# Editing a nanobody against a Pseudanabaena nucleic acid-binding protein

The surface this nanobody covered on its target, a nucleic acid-binding protein from Pseudanabaena, was mostly helical, with stretches of strand and loop alongside. It mixed aliphatic and aromatic side chains with polar ones. All structures and binding effects described here came from computation, not experiment.

The target: MSLWILDTNHIRYLQNSHPNILKRLVVANPKDVAITDITAEEQIRGWLKFMDVKSERCVWAYKGFRDTLAYLGTINILNFDENAYQIYLDLKKQLTNRVGTKDLQIAAIALSVGGIVVTSNYKDFGQVPNLPIEDWTL

The starting nanobody: QVQLQESGGGLVQPGGSLRLSCAASGSTSSINIMGWYRQAPGKQRELVAAINSGGKIYYADSVKGRFTISRDNAKNTVYLQMNSLKPEDTAVYYCTALPRYLVHLYWGQGTQVTVSS

A model of the two together, with the target as the first chain:
């Protein structure tokens, strides 16, 4: 049984109707597909910049934020917990500044739960020892 | 939650046309991708066409030039115009929706399209 963890770029590609990712999702069991707290944070942050009462679009922004919260409550979101944090610290020491902080956090979460990172960024994620990687764009 | 209701399926002769519709209801404000999959008996579901809220479209090679997907964002409704239908287009056609930031497709109940003499 596999747990597939989509990185932020794969979510962006999916949302731009990438056909290979769409095809792959139809055959995966939904419970075996996840995102991380890192990706969820980025989704929420995308709405916060429009939630300004002085903006003519503020009602739209608050509704989008509310809908995003509701949707996030329905999917498998993996936590950046204490175990992942310790793995992150170990990875940080090994890799220094070669892999960005958010990517290391995603990798640490994946290692902590034995998941597969779904990414096209093999250059960075491939540097993480013992990390299974798949690319659903291919 | 999103609910999807398809309509427009039926029986048609080869070379004929059908127009499928699918309306989304419920928590629809963040729906980004709407699309159509189909499943013939004994086969896997296959992606037929998809369109995002910005209008970017995908078609399967088997339907390019014959099928046209479109959507009305205000009504959260997606359409599939199917022209020059062939017996191999016979399948249950499923409407799908993907909200922004999610990785789970919502599915309709399906509508039968049968192309035969």
């Amino acid at each position: 049984m596999s747990l597939w963890i989509l990185d932020t770029n794969h979510i962006r590609y999916l949302q731009n109707s990438h056909p290979n990712i769409l095809k792959r999702l139809v055959v995966a069991n939904p419970k075996d597909v996840a995102i991380t707290d890192i990706t969820a944070e980025e989704q929420i942050r995308g709405w916060l910049k429009f939630m300004d009462v002085k903006s003519e679009r503020c009602v739209w922004a608050y509704k989008g934020f509310r809908d995003t919260l509701a949707y996030l409550g329905t999917i498998n979101i993996l936590n950046f917990d204490e175990n992942a944090y310790q793995i992150y610290l170990d990875l940080k020491k090994q890799l220094t500044n070669r892999v960005g902080t958010k990517d290391l956090q995603i990798a640490a979460i994946a290692l902590s739960v034995g998941g597969i990172v779904v990414t096209s960024n093999y250059k960075d994620f491939g540097q993480v020892p013992n990390l299974p990687i798949e690319d659903w764009t291919l | 939650q999103v609910q999807l209701q398809e309509s427009g399926g039926g029986l048609v002769q080869p070379g004929g046309s059908l127009r499928l519709s699918c309306a989304a209801s419920g928590s629809t404000s963040s729906i980004n991708i709407m699309g159509w999959y189909r499943q013939a008996p004994g086969k896997q579901r296959e992606l037929v066409a998809a369109i995002n809220s910005g209008g970017k479209i995908y078609y399967a090679d088997s339907v390019k030039g014959r099928f046209t997907i479109s959507r009305d964002n205000a009504k959260n409704t997606v359409y599939l115009q199917m022209n020059s239908l062939k017996p191999e287009d016979t399948a249950v056609y499923y409407c799908t929706a993907l909200p922004r930031y999610l990785v789970h497709l919502y599915w309709g109940q399906g509508t039968q399209v049968t192309v035969s003499s």

Residues are numbered sequentially along each chain, without an antibody numbering scheme. At the start, the binder's CDR3 loop lay against target residues including L14, Q15, W47 and Y71. CDR1 also reached Q15 and Y71, while CDR2 and the framework covered the helix from P19 to V26. Each mutant was compared with the parent, the best design up to that point.

## R100->P and Y101->F

With R100->P and Y101->F, predicted binding was essentially unchanged, so neither edit was kept. Arginine and proline at 100 both just grazed the target's Q15 and Y71. Binder Y101 had packed against target Q43 and W47, and phenylalanine lay against W47 and Y71, suggesting that the ring could serve without its hydroxyl.

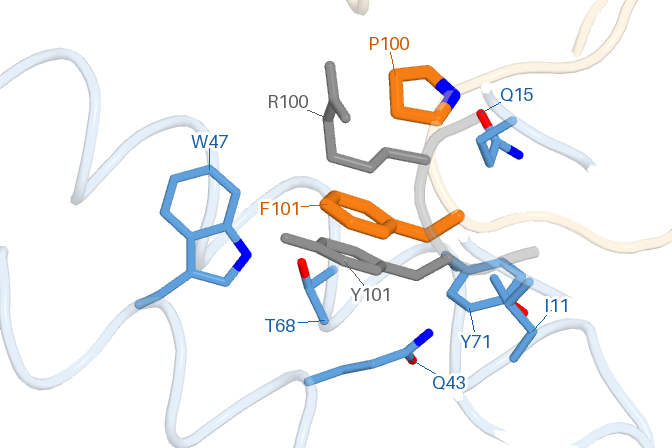
Y101->F and R100->P near target Q15, W47 and Y71, with old side chains in gray, new ones in orange and target residues in blue. Only one of the repeated predictions is pictured each time, with dashes for its possible hydrogen bonds; the text follows the consensus of the predictions, so the two can differ.

## L102->N and Y106->W

The mutant carrying L102->N and Y106->W was predicted to bind more tightly and became the parent. Asparagine at 102 kept the backbone hydrogen bond to target Q15, but traded leucine's packing on Y71 and I75 for a hydrogen bond to T74. Binder Y106 had made no lasting contact, whereas the larger tryptophan reached target Y71. Binder S30 also settled against target D67. Either edit, or both, could explain the gain.

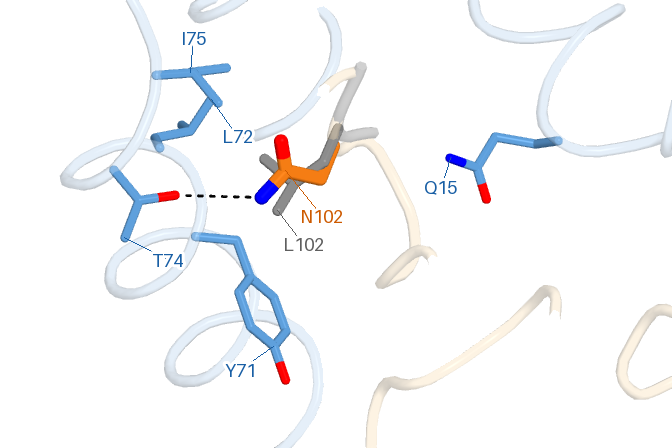
L102->N beside target Q15, Y71, T74 and I75.

## N32->D and L105->V

Together, N32->D and L105->V made binding far less likely, by the model, which could not place the mutant reliably. Both were dropped. Binder N32 had hydrogen-bonded to the side chain and backbone of target Q15, and aspartate lacks asparagine's hydrogen-bond donor. L105 had only brushed target L25, and valine is shorter still. The lost donor is a plausible but unproven cause.

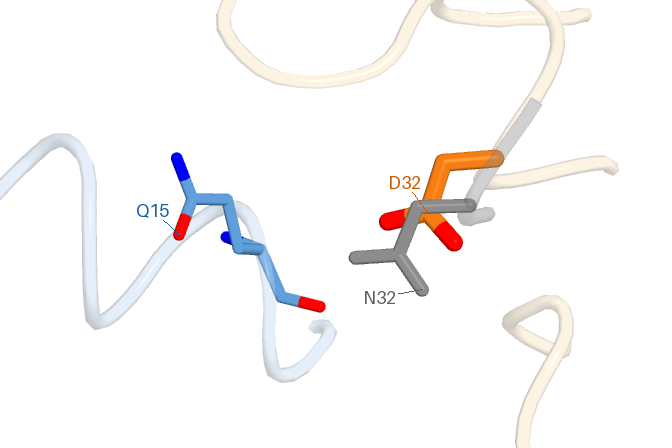
N32->D next to target Q15.

## Y58->D and L98->D

Y58->D with L98->D left the nanobody much less likely to bind, by the model, and the parent stayed. No dependable pose emerged. Binder Y58 had rested on target P19 and hydrogen-bonded to K23, while L98 had packed against target L14. Aspartate might complement a lysine, but a charge beside leucine would probably be costly to strip of water.

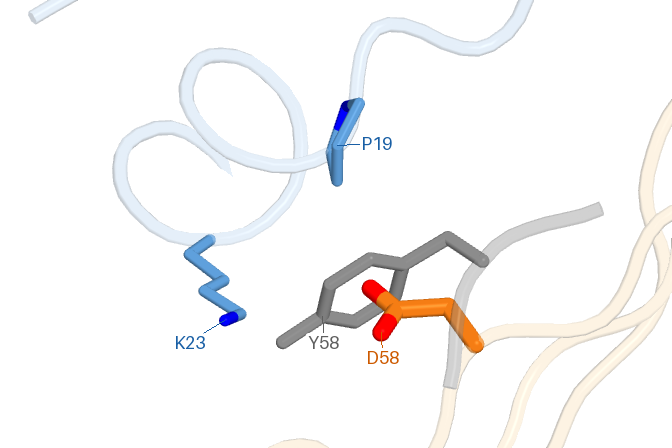
Y58->D with target P19 and K23.

## P99->L and H104->G

The pair P99->L and H104->G was predicted to bind about as well as the parent and was not adopted. Leucine at 99 retained the backbone hydrogen bond to target Q15 but lost proline's contact with Y71. Glycine gave up histidine's packing on target P30 and I75. Binder Y101 picked up target Y71, while S27 and S29 in CDR1 lost hydrogen bonds. The contacts do not explain why these losses cost so little.

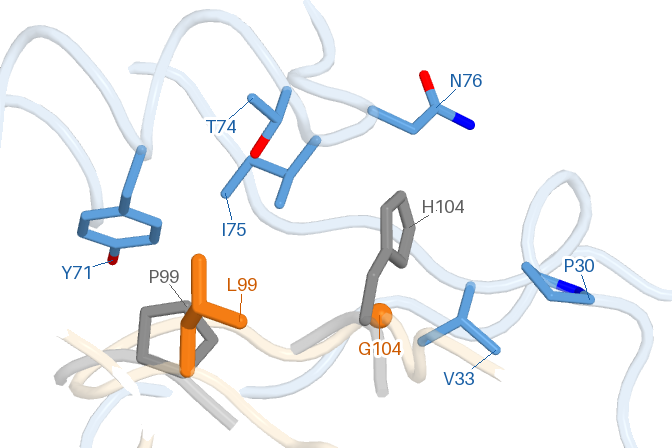
H104->G and P99->L near target P30, Y71 and I75.

## R100->H and V103->I

Predicted binding tightened with R100->H and V103->I, and both were carried forward. Histidine at 100, like arginine, hardly met the target. Binder V103 had sat among target L6, I11, V33, I35 and I75; isoleucine touched I11, L14, V33, A34 and I35. Its extra carbon may have filled this hydrophobic pocket better, although the edits were not separated. Binder Y101 also gained a backbone hydrogen bond to target Q15, while S29 and S30 lost their bonds to target D67.

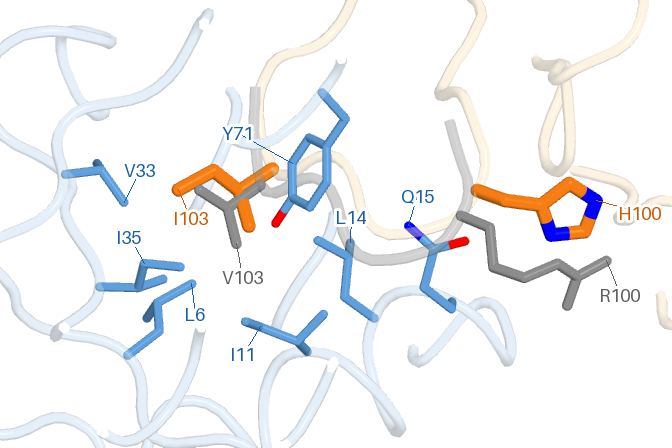
V103->I and R100->H with target L6, I11, L14, Q15, V33 and I35.

## Y58->T and N102->T

Combining Y58->T and N102->T made no real difference to predicted binding, so the parent was retained. Threonine at 58 stayed against target P19, lost tyrosine's contacts with K23 and found a hydrogen bond to the backbone of S17. At 102, threonine matched asparagine's backbone bond to target Q15 and its packing on Y71. Both positions apparently had room for a small polar residue.

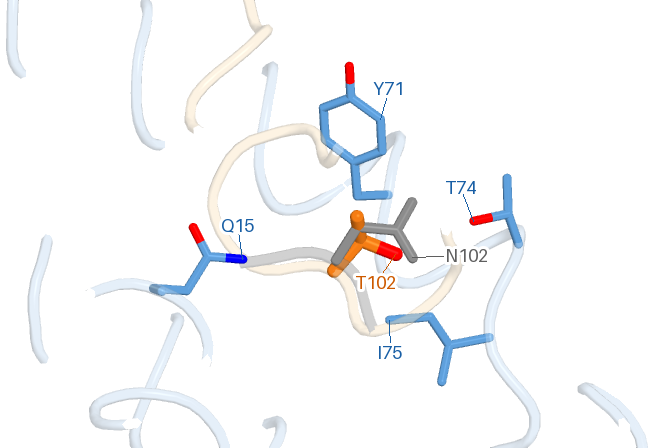
N102->T beside target Q15, Y71, T74 and I75.

## Y101->L and I103->T

The mutant with Y101->L and I103->T was predicted to bind far more weakly and was discarded. Leucine at 101 touched target Q43, T68, Y71 and L72, but lost tyrosine's packing on W47 and its backbone hydrogen bonds to Q15 and Y71. Threonine at 103 held on to target V33 alone, and binder N32 lost a bond to target Q15. Removing an aromatic ring and putting a hydroxyl into a greasy pocket could each have hurt.

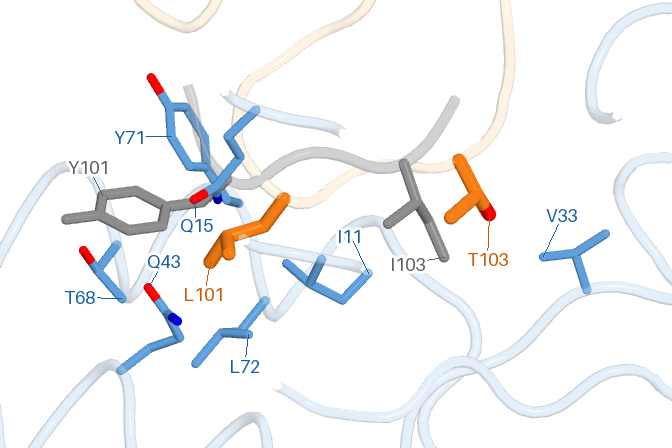
Y101->L and I103->T among target I11, Q15, V33, Q43 and Y71.

## L105->W

On its own, L105->W left predicted binding about level and was not kept. Leucine had made no persistent contact in this parent, whereas tryptophan lay on target L22, L25 and V26. However, binder I33 lost its packing on target Q15 and S17, and Y37 its hydrogen bond to the backbone of target L22. Smaller contacts formed elsewhere, so the gains and losses may have cancelled.

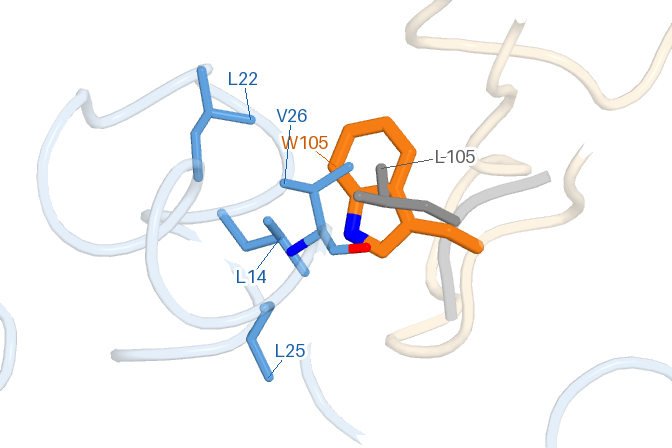
L105->W with target L14, L22, L25 and V26.

## N32->R and L98->E

By the model, N32->R plus L98->E made binding much less likely, with no trustworthy pose, and neither was retained. Arginine replaced the compact amide that had bonded to target Q15 with a long, charged chain. Glutamate introduced a charge where leucine had met target L14. Either mismatch might have been enough.

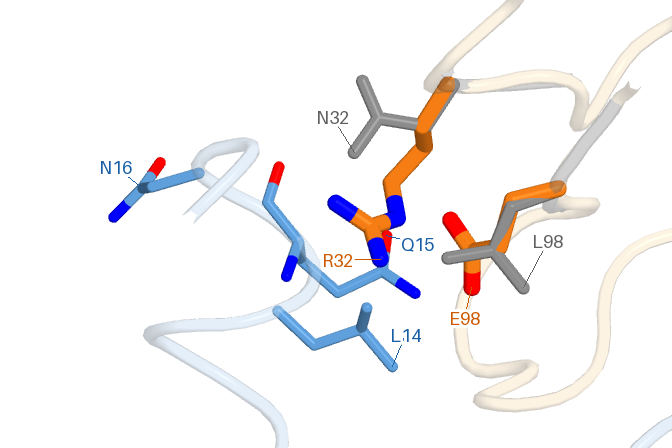
N32->R and L98->E, laid onto the parent's pose, near target L14, Q15 and N16.

## L98->F and Y101->P

L98->F and Y101->P also produced a mutant far less likely to bind, by the model, leaving the parent in place. Its position on the target was uncertain. Phenylalanine kept 98 hydrophobic but may have been too bulky beside target L14. Proline at 101 removed the ring that had packed on target Q43, W47 and Y71, along with the backbone NH available for hydrogen bonding.

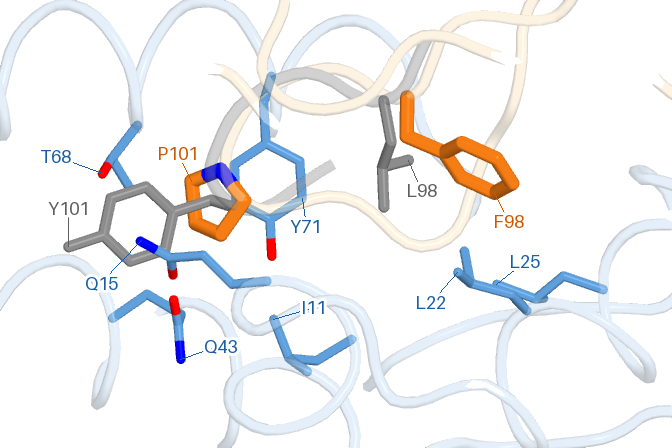
Y101->P and L98->F with target Q15, L22, L25, Q43 and Y71.

## L98->R

The single edit L98->R sharply lowered the modelled likelihood of binding and was rejected. No convincing pose remained. This time the loss belonged to position 98 alone. Leucine had packed on target L14, and a long, charged side chain presumably fitted that nonpolar spot poorly.

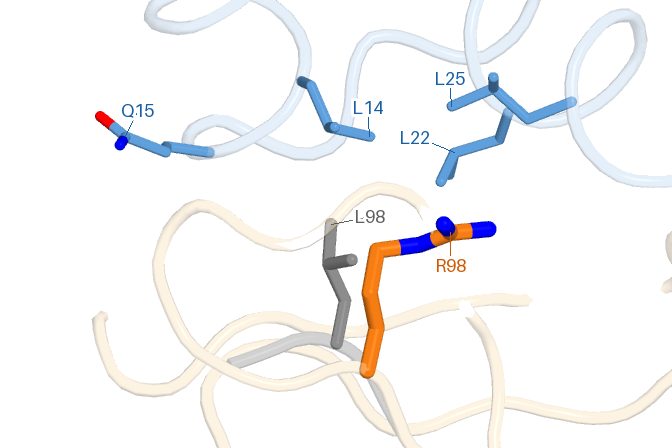
L98->R near target L14, Q15, L22 and L25.

## L105->F

With L105->F, the nanobody was predicted to bind much more tightly, and this mutant became the parent. Where leucine had no stable partner, phenylalanine packed against target L14, L22, L25 and V26. Binder I33, R45 and L47 gained contacts along the same helix, although Y37 lost its hold there. Unlike tryptophan, phenylalanine reached target L14, which suggests that its smaller ring seated better in this hydrophobic patch.

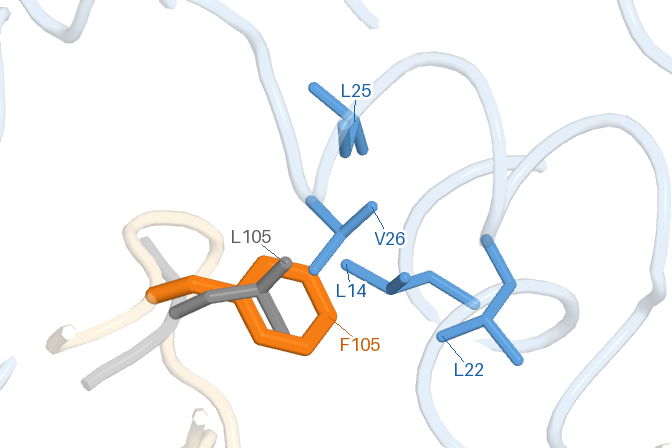
L105->F with target L14, L22, L25 and V26.

## L98->F and I103->S

Pairing L98->F with I103->S made binding far less likely, by the model, and both edits were set aside. The mutant had no reliable pose. Binder I103 had packed on target L6, I11 and L14, which small, polar serine would struggle to cover. Phenylalanine may have crowded leucine's place beside target L14, but it was never tested alone.

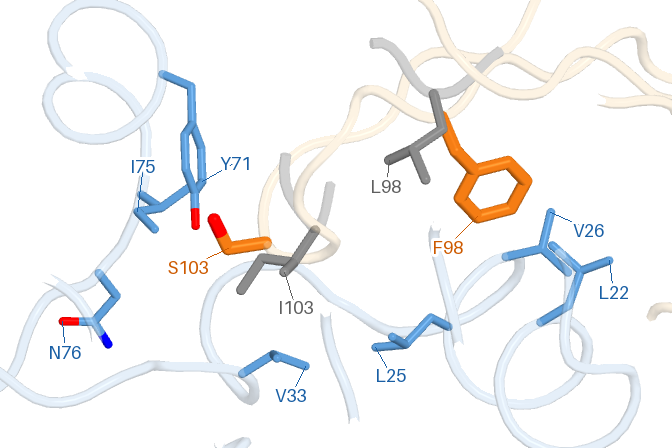
I103->S and L98->F, laid onto the parent's pose, near target L22, L25, V33 and I75.

## L98->A

L98->A alone was predicted to bind far more weakly, so leucine stayed. Alanine no longer held contact with target L14. Binder N32 and P99 also lost hydrogen bonds to target Q15, and I33 slipped off target L22. Since alanine adds neither charge nor bulk, leucine probably did more than avoid a clash: it seems to have filled space and braced neighbouring contacts.

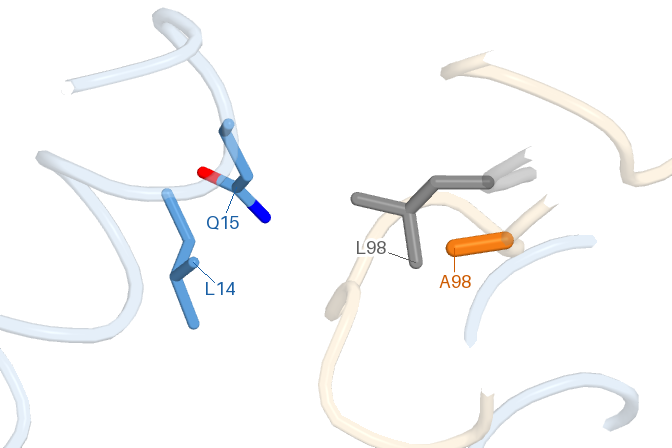
L98->A beside target L14 and Q15.

## K56->N and H104->M

Predicted binding weakened with K56->N and H104->M, and the parent stood. Binder K56 had hydrogen-bonded to the backbone of target N16, whereas the shorter asparagine only skimmed N16 and S17. Methionine preserved histidine's packing on target P30 and I75. Elsewhere, binder I103 lost target L6, and W107 lost target V26 and V27. Either edit could have caused these shifts.

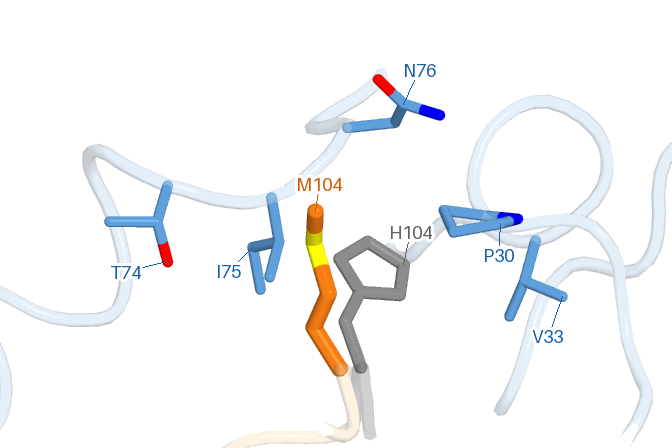
H104->M near target P30, V33 and I75.

## What this target wants

The best design was the L105->F mutant, which also carried R100->H, L102->N, V103->I and Y106->W. It was predicted to bind far more tightly than the starting nanobody, with a confidently modelled interface.

Its sequence: QVQLQESGGGLVQPGGSLRLSCAASGSTSSINIMGWYRQAPGKQRELVAAINSGGKIYYADSVKGRFTISRDNAKNTVYLQMNSLKPEDTAVYYCTALPHYNIHFWWGQGTQVTVSS

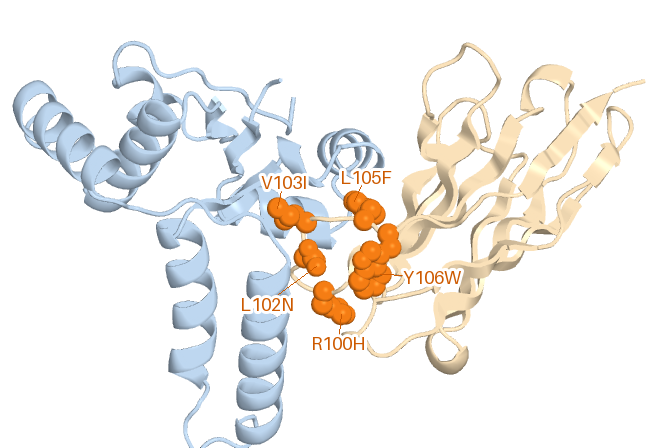
The final complex, with the target in pale blue, the binder in pale orange and side chains that differ from the start as orange spheres.

The predictions favored well-fitted hydrophobic side chains in CDR3 around target L14. The clearest preferences were leucine at binder position 98 and phenylalanine at 105, where it also covered target L22, L25 and V26. Paired edits pointed to isoleucine at 103, facing target L6 and I11, and an aromatic ring at 101, against target W47 and Y71.

Around this core, the favored design hydrogen-bonded to target Q15 through N32 and the CDR3 backbone, and to target N16 through K56. Its framework residues R45, L47 and W107 covered the target helix from L22 to V27. Binder positions 58, 99, 100, 102 and 104 looked more forgiving, though they were only changed in pairs.

The predictions argued most firmly against shrinking L98 or giving it a charge, and tryptophan at 105 offered no net gain. With less certainty, because other edits came along, they also disfavored phenylalanine at 98, polar residues at 103, charge at 32 and loss of the ring at 101.